Engineer: What is the target?

Analyst: It is a GH26 domain-containing protein from Actinomycetes, possibly just one domain of it. The structures we discuss are computed rather than measured, and so is every verdict on whether a change helps, harms or preserves binding.

Engineer: Here is the target sequence: MKSRRTALLIAFGMVVASGITAEADAAVWVGASTGANAAGWSGAQSDIGGGKLTYRRSFDPTLRSSDKANWRAAGSRHWYSAKPINNDIRGYIDGKYDAELRALAKDLPAGTIFTVYHEPEDNMSGATFNKVMRKTVAVVKAANPGVQVWYAAMAYQWKTNSKGNVGTSAGWIDAARAADGVSLDIYASPGNAVKIQDDKGFKRWWDLIKVPSGKPWGISERGISASHGEEKRIAILKDDWAFARERGAHHFLYWQNNNDGQWMLTTDSERAAFRAIAAQGRQR

And here is the starting design, a 91-residue minibinder: MSLADLPPAEQVRRALEALRRRAPEITDEKAQRYVDAADEIPPGEIISHVFRRLHRKGLLSQDDYNRFLRRVAAAGGSSDAVVAVAASLFD

Backbone model:
Amino acid sequence: MKSRRTALLIAFGMVVASGITAEADAAVWVGASTGANAAGWSGAQSDIGGGKLTYRRSFDPTLRSSDKANWRAAGSRHWYSAKPINNDIRGYIDGKYDAELRALAKDLPAGTIFTVYHEPEDNMSGATFNKVMRKTVAVVKAANPGVQVWYAAMAYQWKTNSKGNVGTSAGWIDAARAADGVSLDIYASPGNAVKIQDDKGFKRWWDLIKVPSGKPWGISERGISASHGEEKRIAILKDDWAFARERGAHHFLYWQNNNDGQWMLTTDSERAAFRAIAAQGRQR
Amino acid sequence: MSLADLPPAEQVRRALEALRRRAPEITDEKAQRYVDAADEIPPGEIISHVFRRLHRKGLLSQDDYNRFLRRVAAAGGSSDAVVAVAASLFD
């Protein structure tokens, strides 16, 4: 007890180096996603991770993933995002997919983050998403208490749809409070070379969801368009990482896939910049 | 008068008009929603979002999307560049 309390002035000694860096540094998992392209993961790990990426976010159009071998091989730090067949939101809420969800949850490695209906804001009301989230938490936690259930929001919708589905935070905040954590997909699109901390959608989501929820937070997708050029991309990326560390993000994941834009870090300088970030990430 | 001199809502409207000739799936209601967003969001960001969504839905070819991105980069990558490129991409 006393030796642990002396060692637990760890809060006091949290600036000690190694895996014991400033709390923000030690707490932030650095990772990536190649979207639904599982074959691209080894390239992302080599190109932008230097072997140091510790979180892989993968996607499946259904709850019946064919990618199970990959998320087990990626170890204990995997984020699995899925949707029910044909986006059957009503069937999902009504329990039509409970058996599939239970089976999937039992197969997920402990420590996995699971998300159903990522970026829900342009697809349903907050009240409907709260029902989706509560179903997910109930079934997943009962089947595998080692799995975390996170709400992955879309920053664009929190700034461009401020009066639509996100015109009130009520249902959305209820879903966030039911989840284990809240995270944000956020892009510096062509025409908008914005840092995360300056993004209008991030600011509104932070105030209405992250802060009131009291939950851990992170960046589930970050993309910076190649249209901004190498120098600006690197500058934004460094600022984003510094911000994520300062604000105590749980994770910081880059979108290393060109499926819907020119997001991939492709130049030597861009890749080296992210490798340096990955080397500062939490490793255990 | 250049597009950059128009009110933000008009910039979005003009860029969408050109795009809608290629993508009639953008209904009048959807177009107006994007125009209204110009009160809060720079026109170039709105138009970039529309291009990305159309591409994800298979309504804009990879070649056209890559051409949009390449021309925006060549023009400096600004909001004004996005709007101007979008307005002329299919001319």
């Amino acid at each position: 007890m006393k030796s642990r309390r002396t060692a637990l002035l760890i809060a006091f000694g949290m600036v000690v180096a190694s895996g014991i860096t400033a709390e923000a540094d030690a707490a932030v998992w650095v990772g990536a996603s190649t979207g639904a392209n599982a074959a691209g993961w080894s390239g992302a790990q080599s190109d932008i991770g230097g072997g140091k990426l510790t979180y892989r976010r993968s996607f499946d159009p259904t709850l019946r993933s064919s990618d199970k071998a990959n998320w087990r091989a990626a170890g204990s730090r995997h984020w699995y995002s899925a949707k029910p067949i044909n986006n059957d939101i009503r069937g999902y809420i009504d329990g039509k997919y409970d058996a599939e969800l239970r089976a999937l949850a039992k197969d997920l490695p402990a420590g996995t983050i699971f998300t159903v209906y990522h970026e829900p804001e342009d697809n349903m009301s907050g009240a409907t998403f709260n029902k989706v989230m509560r179903k997910t938490v109930a079934v997943v936690k009962a089947a595998n208490p080692g799995v975390q259930v996170w709400y992955a929001a879309m920053a664009y919708q929190w700034k461009t749809n401020s009066k639509g589905n996100v015109g009130t935070s009520a249902g959305w905040i209820d879903a966030a409070r039911a989840a284990d954590g809240v995270s944000l997909d956020i892009y510096a699109s062509p025409g908008n070379a914005v840092k995360i901390q300056d993004d209008k959608g991030f600011k509104r989501w932070w105030d209405l969801i992250k802060v009131p929820s009291g939950k851990p937070w992170g960046i589930s997708e970050r993309g910076i368009s190649a249209s901004h050029g190498e120098e600006k991309r690197i500058a934004i990326l460094k600022d984003d990482w510094a911000f994520a560390r300062e604000r105590g993000a749980h994770h910081f994941l880059y979108w290393q896939n060109n499926n819907d834009g020119q997001w991939m870090l492709t130049t030597d300088s861009e890749r080296a910049a992210f490798r340096a970030i990955a080397a500062q990430g939490r490793q255990r | 008068m250049s597009l950059a001199d128009l009110p933000p809502a008009e910039q979005v409207r003009r860029a969408l008009e050109a795009l809608r000739r290629r993508a009639p799936e953008i209904t009048d209601e959807k177009a107006q929603r994007y125009v209204d967003a110009a009160d809060e969001i720079p026109p170039g960001e709105i138009i970039s979002h529309v291009f990305r969504r159309l591409h994800r839905k298979g309504l804009l070819s990879q070649d056209d999307y890559n051409r949009f991105l390449r021309r925006v980069a060549a023009a400096g990558g600004s909001s004004d560049a996005v709007v101007a490129v979008a307005a002329s991409l299919f001319d």

Where does it sit?

Analyst: On a patch of helices and loops that includes the target's 189–192 loop. The binder's third helix supplies many of the contacts: E45 pairs with target K159, S48 hydrogen-bonds to the backbone of target P190, H49 rests on target Y156, and R53 pairs with target D122.

Engineer: Each round is compared with the reference, our best design so far. What do I46H and R53K do?

Analyst: They are predicted to impair binding severely. Both are in binder helix 3, where I46 grazes target Y156 and R53 bridges to target D122. Lysine keeps the charge with less reach, and histidine adds polarity, but no reliable pose emerges and the two effects cannot be separated.

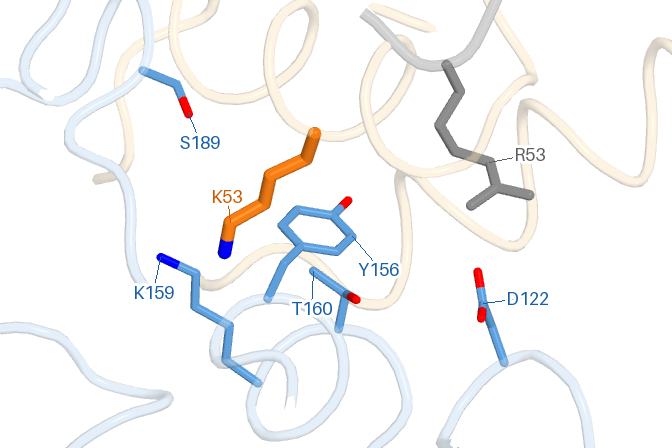
R53K, with the variant overlaid on the earlier pose near target D122 and Y156, shows the old side chain in gray, the new in orange and target residues in blue. Throughout, dashed lines are the polar contacts of just the one model drawn; a bond that most other predictions lack is treated as absent in the text.

Engineer: What about S79I?

Analyst: This variant is expected to be a weaker binder. The binder's loop serine only brushes target G191, yet with isoleucine the complex cannot be placed confidently. The loop may need something serine provides, such as its hydroxyl.

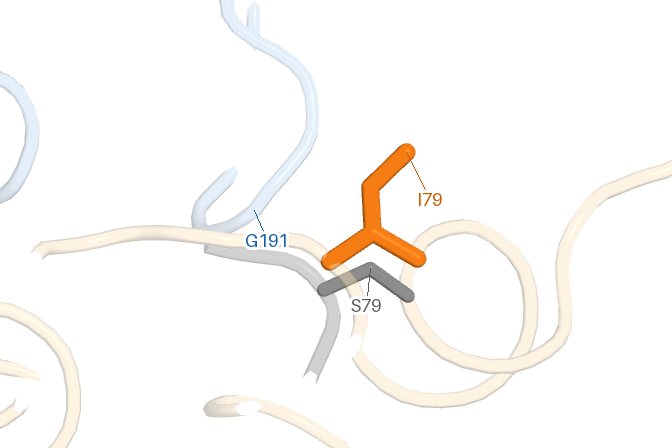
S79I is shown beside target G191.

Engineer: And R70E?

Analyst: It is predicted to improve binding greatly, and becomes the reference. Neither residue at this helix 4 position touches the target steadily. Elsewhere, binder E45 and S79 settle against target Y156 and G191, while binder R52 leaves target Y187. The charge reversal may act indirectly, but the contacts do not explain so large a gain.

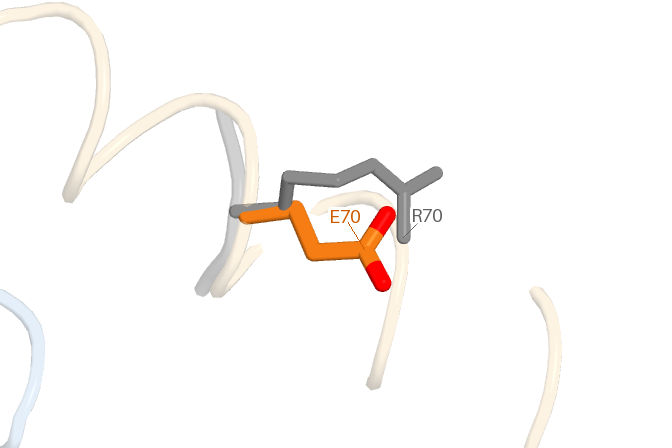
R70E is shown with no target residue close enough to draw.

Engineer: How do S79N and V82W fare?

Analyst: Expect a much weaker binder. In the reference, binder S79 lies against target G191, and V82, in helix 5, against target P190. The variant has no trustworthy pose. Both side chains grow, so crowding at that target loop is plausible, though either could be responsible.

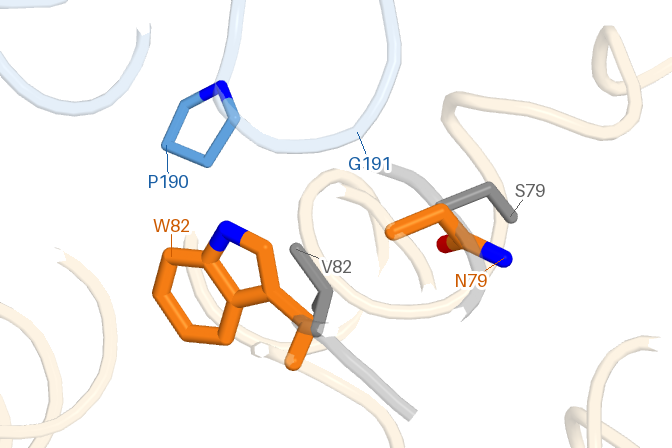
V82W and S79N are overlaid on the earlier pose beside target P190 and G191.

Engineer: What happens with E40K and Y65H?

Analyst: Predicted binding is badly impaired. E40, in binder helix 2, hydrogen-bonds to target T160, N161 and K200, while Y65, in helix 4, leans on target D260. No dependable pose remains. A lysine might be repelled by the target's nearby lysines, but the smaller ring at 65 could also matter.

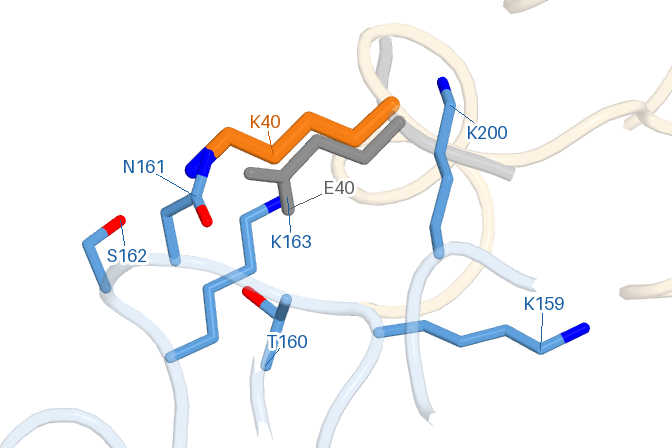
E40K is overlaid on the earlier pose near target T160, N161, K163 and K200.

Engineer: How about G44S with I46Y?

Analyst: The pair is expected to make a far weaker binder. In helix 3, G44 skims target P190 and G191, and I46 skims target Y156. Added bulk may fit poorly at either position, but without a credible pose that stays a guess.

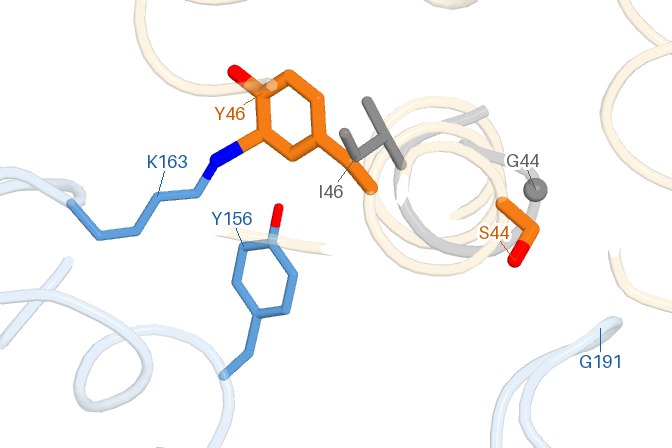
G44S and I46Y are shown with target Y156, K163 and G191.

Engineer: What do Q62F and L69V give?

Analyst: They are predicted to impair binding. In binder helix 4, F62 hardly reaches target G261, while V69 keeps leucine's contact with target Q262 and adds S227. Binder R52 and R56 gain contacts with target Y187 and E119, but binder E45, Y65 and S79 lose packing. The new contacts apparently do not make up for the old.

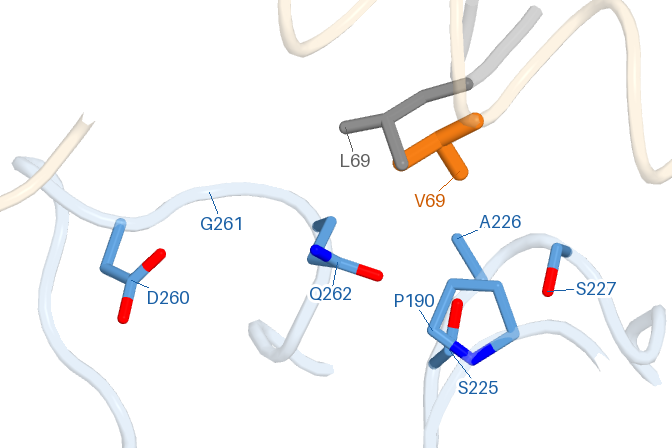
L69V is shown near target P190, S227 and Q262.

Engineer: And E45D with G77A?

Analyst: This design is expected to be a stronger binder, so both swaps carry forward. The shorter D45 keeps the salt bridge to target K159 and the hydrogen bond to N192, though it no longer touches Y156. In the binder's loop, A77 preserves the backbone hydrogen bond to target G191 and adds packing on S227 and H228, while binder S79 loosens from G191. The new methyl may fill a small gap, but neither swap is tested alone.

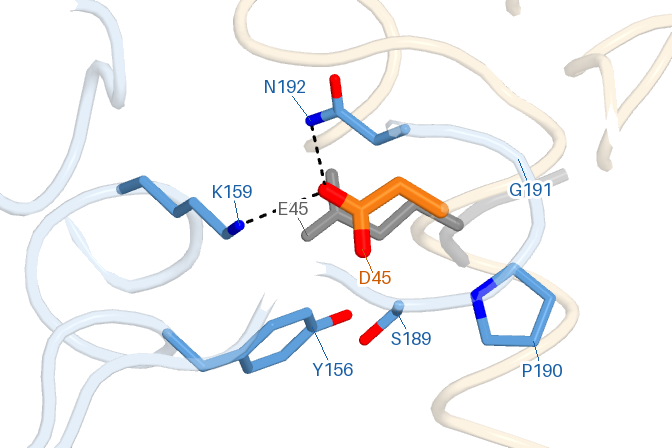
E45D is shown with target Y156, K159 and N192.

Engineer: What does S79A do?

Analyst: It is predicted to impair binding sharply. Alanine, like serine, just brushes target G191, but the pose shifts. Binder D39, E40 and R52 find new polar partners, while R52 loses target D260, P42 loses N192 and Y65 loses Q262. Since both smaller and larger replacements fare poorly, I infer that serine's hydroxyl may help shape the loop.

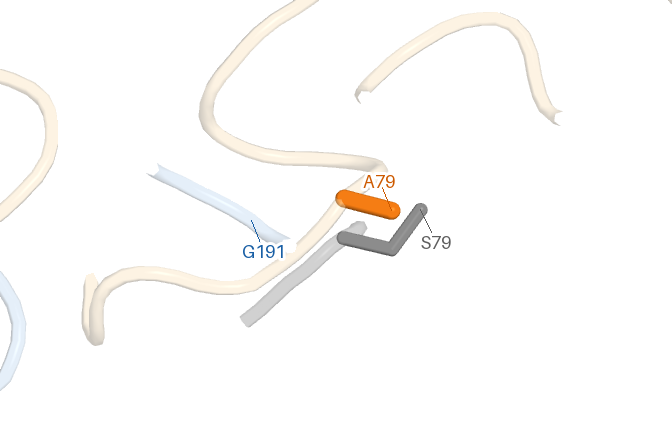
S79A is shown next to target G191.

Engineer: And R53A?

Analyst: A weaker binder is expected. Alanine cannot form the salt bridge to target D122 and makes no steady contact. Binder D45 gains a hydrogen bond to target S189, and binder P42 slips off N192. As a lone swap, it suggests the arginine's charge pairing is useful.

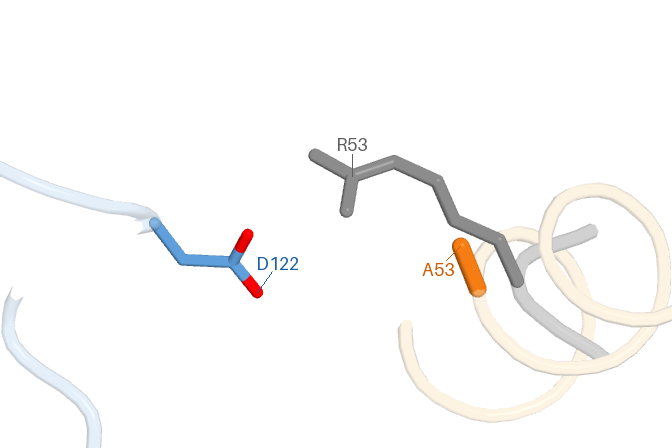
R53A is shown with target D122.

Engineer: What about I46H with A77M?

Analyst: Together they are predicted to impair binding heavily, leaving no convincing pose. Methionine may be too long for the spot where binder A77 meets target S227 and H228. However, I46H, beside target Y156, also featured in the first round's large predicted loss, so the cause is unresolved.

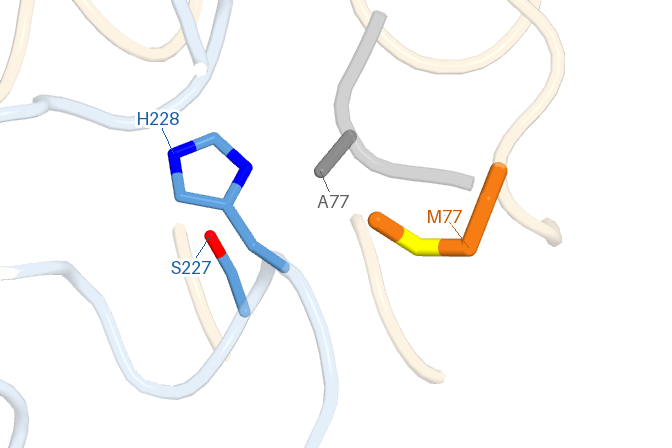
A77M is overlaid on the earlier pose beside target S227 and H228.

Engineer: How does A74G compare?

Analyst: Predicted binding is essentially unchanged, and the reference stays. Neither alanine nor glycine at this helix 4 position has a lasting target contact, so the methyl seems dispensable.

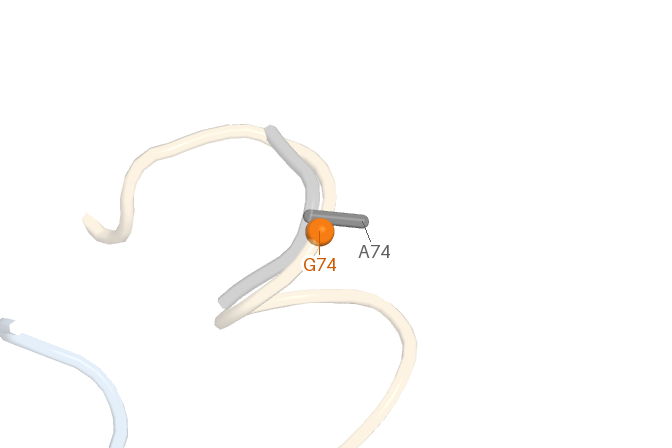
A74G is shown with no target residue within drawing range.

Engineer: What comes of P42V and R52W?

Analyst: They are predicted to improve binding, and both enter the reference. In helix 3, R52's salt bridge to target D260 gives way to a hydrogen bond from W52, which also packs on target M154. An indole suits such a mixed surface, offering a polar NH and a broad nonpolar face. In the binder's loop, V42 gives up proline's packing on target N192 and merely grazes G191, while binder D45 gains a hydrogen bond to S189. Tryptophan looks the likelier contributor, but it is not isolated.

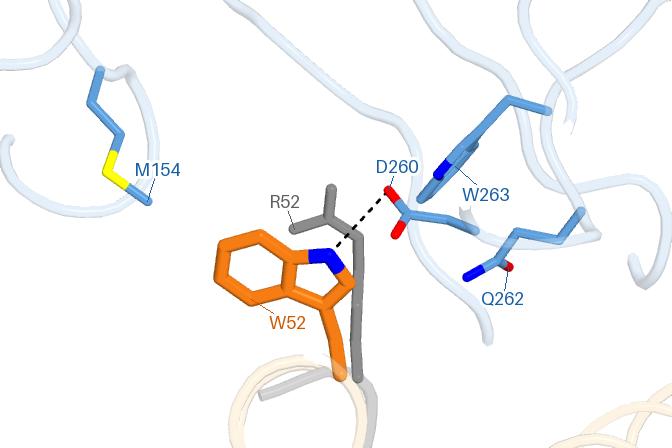
R52W is shown with target M154, D260, Q262 and W263.

Engineer: And R53E with Y65W?

Analyst: That combination is expected to be a weaker binder. E53 replaces the salt bridge with a negative charge close to target D122, which should repel it. Binder W65 packs on target Q262 but lacks tyrosine's hydrogen bond to it. Either change could contribute.

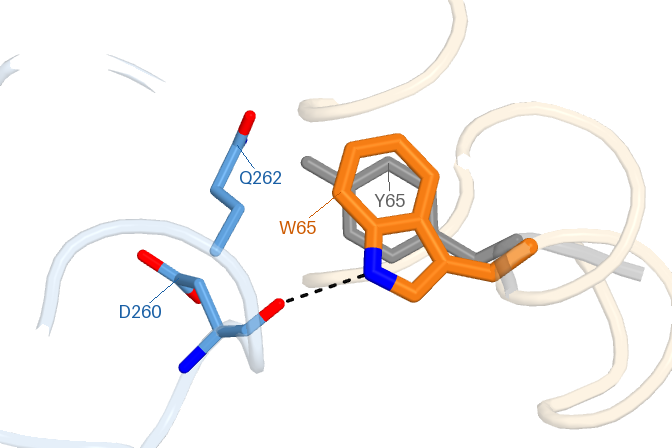
Y65W is shown beside target D260 and Q262.

Engineer: What about S48D and R53Q?

Analyst: They are predicted to impair binding greatly. Binder D48 rests on target S189 and P190, but a carboxylate cannot donate serine's hydrogen bond to the P190 backbone. Neutral Q53 loses target D122 and only brushes M154. Binder W52 gains packing, yet hydrogen bonds from W52 to target D260, D45 to N192 and A77 to G191 disappear, suggesting wider disruption.

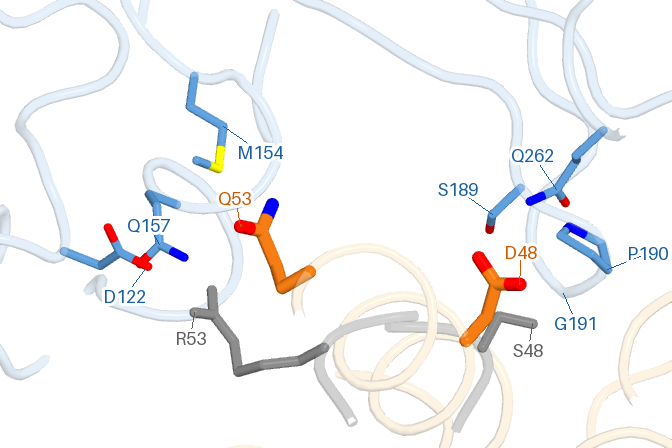
S48D and R53Q are shown with target D122, M154, S189 and P190.

Engineer: Which design is best overall?

Analyst: The one carrying P42V, E45D, R52W, R70E and G77A. It is expected to be a much stronger binder than the start, and its modelled interface is confident. Its sequence is: MSLADLPPAEQVRRALEALRRRAPEITDEKAQRYVDAADEIVPGDIISHVFWRLHRKGLLSQDDYNRFLERVAAAGASSDAVVAVAASLFD

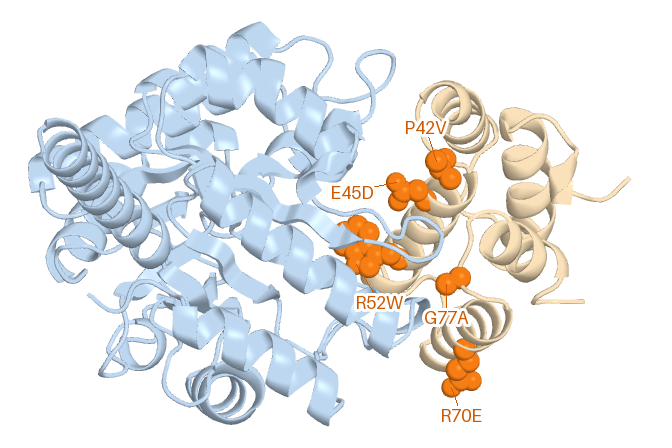
The whole final complex shows the target in pale blue, the binder in pale orange and side chains that differ from the start as orange spheres.

Engineer: So what does this target want from a binder?

Analyst: The predictions favor a third helix with an acid at 45 for target K159 and N192, a small hydrogen-bond donor at 48 for P190, tryptophan at 52 for M154 and D260, and arginine at 53 for D122. Around these, binder I41 and H49 pack on target Y156, E40 meets T160, Y65 and L69 meet Q262, and V82 covers P190. Alanine at 77 fits against target S227 and H228. Serine at 79 and glutamate at 70 are favored despite having little or no direct contact.

The clearest things to avoid are replacing S79 and stripping the positive charge from 53. Paired swaps also caution against bulk at 44, 77 and 82, aromatic rings at 46, lysine at 40 and an acid at 48, though their individual effects remain uncertain.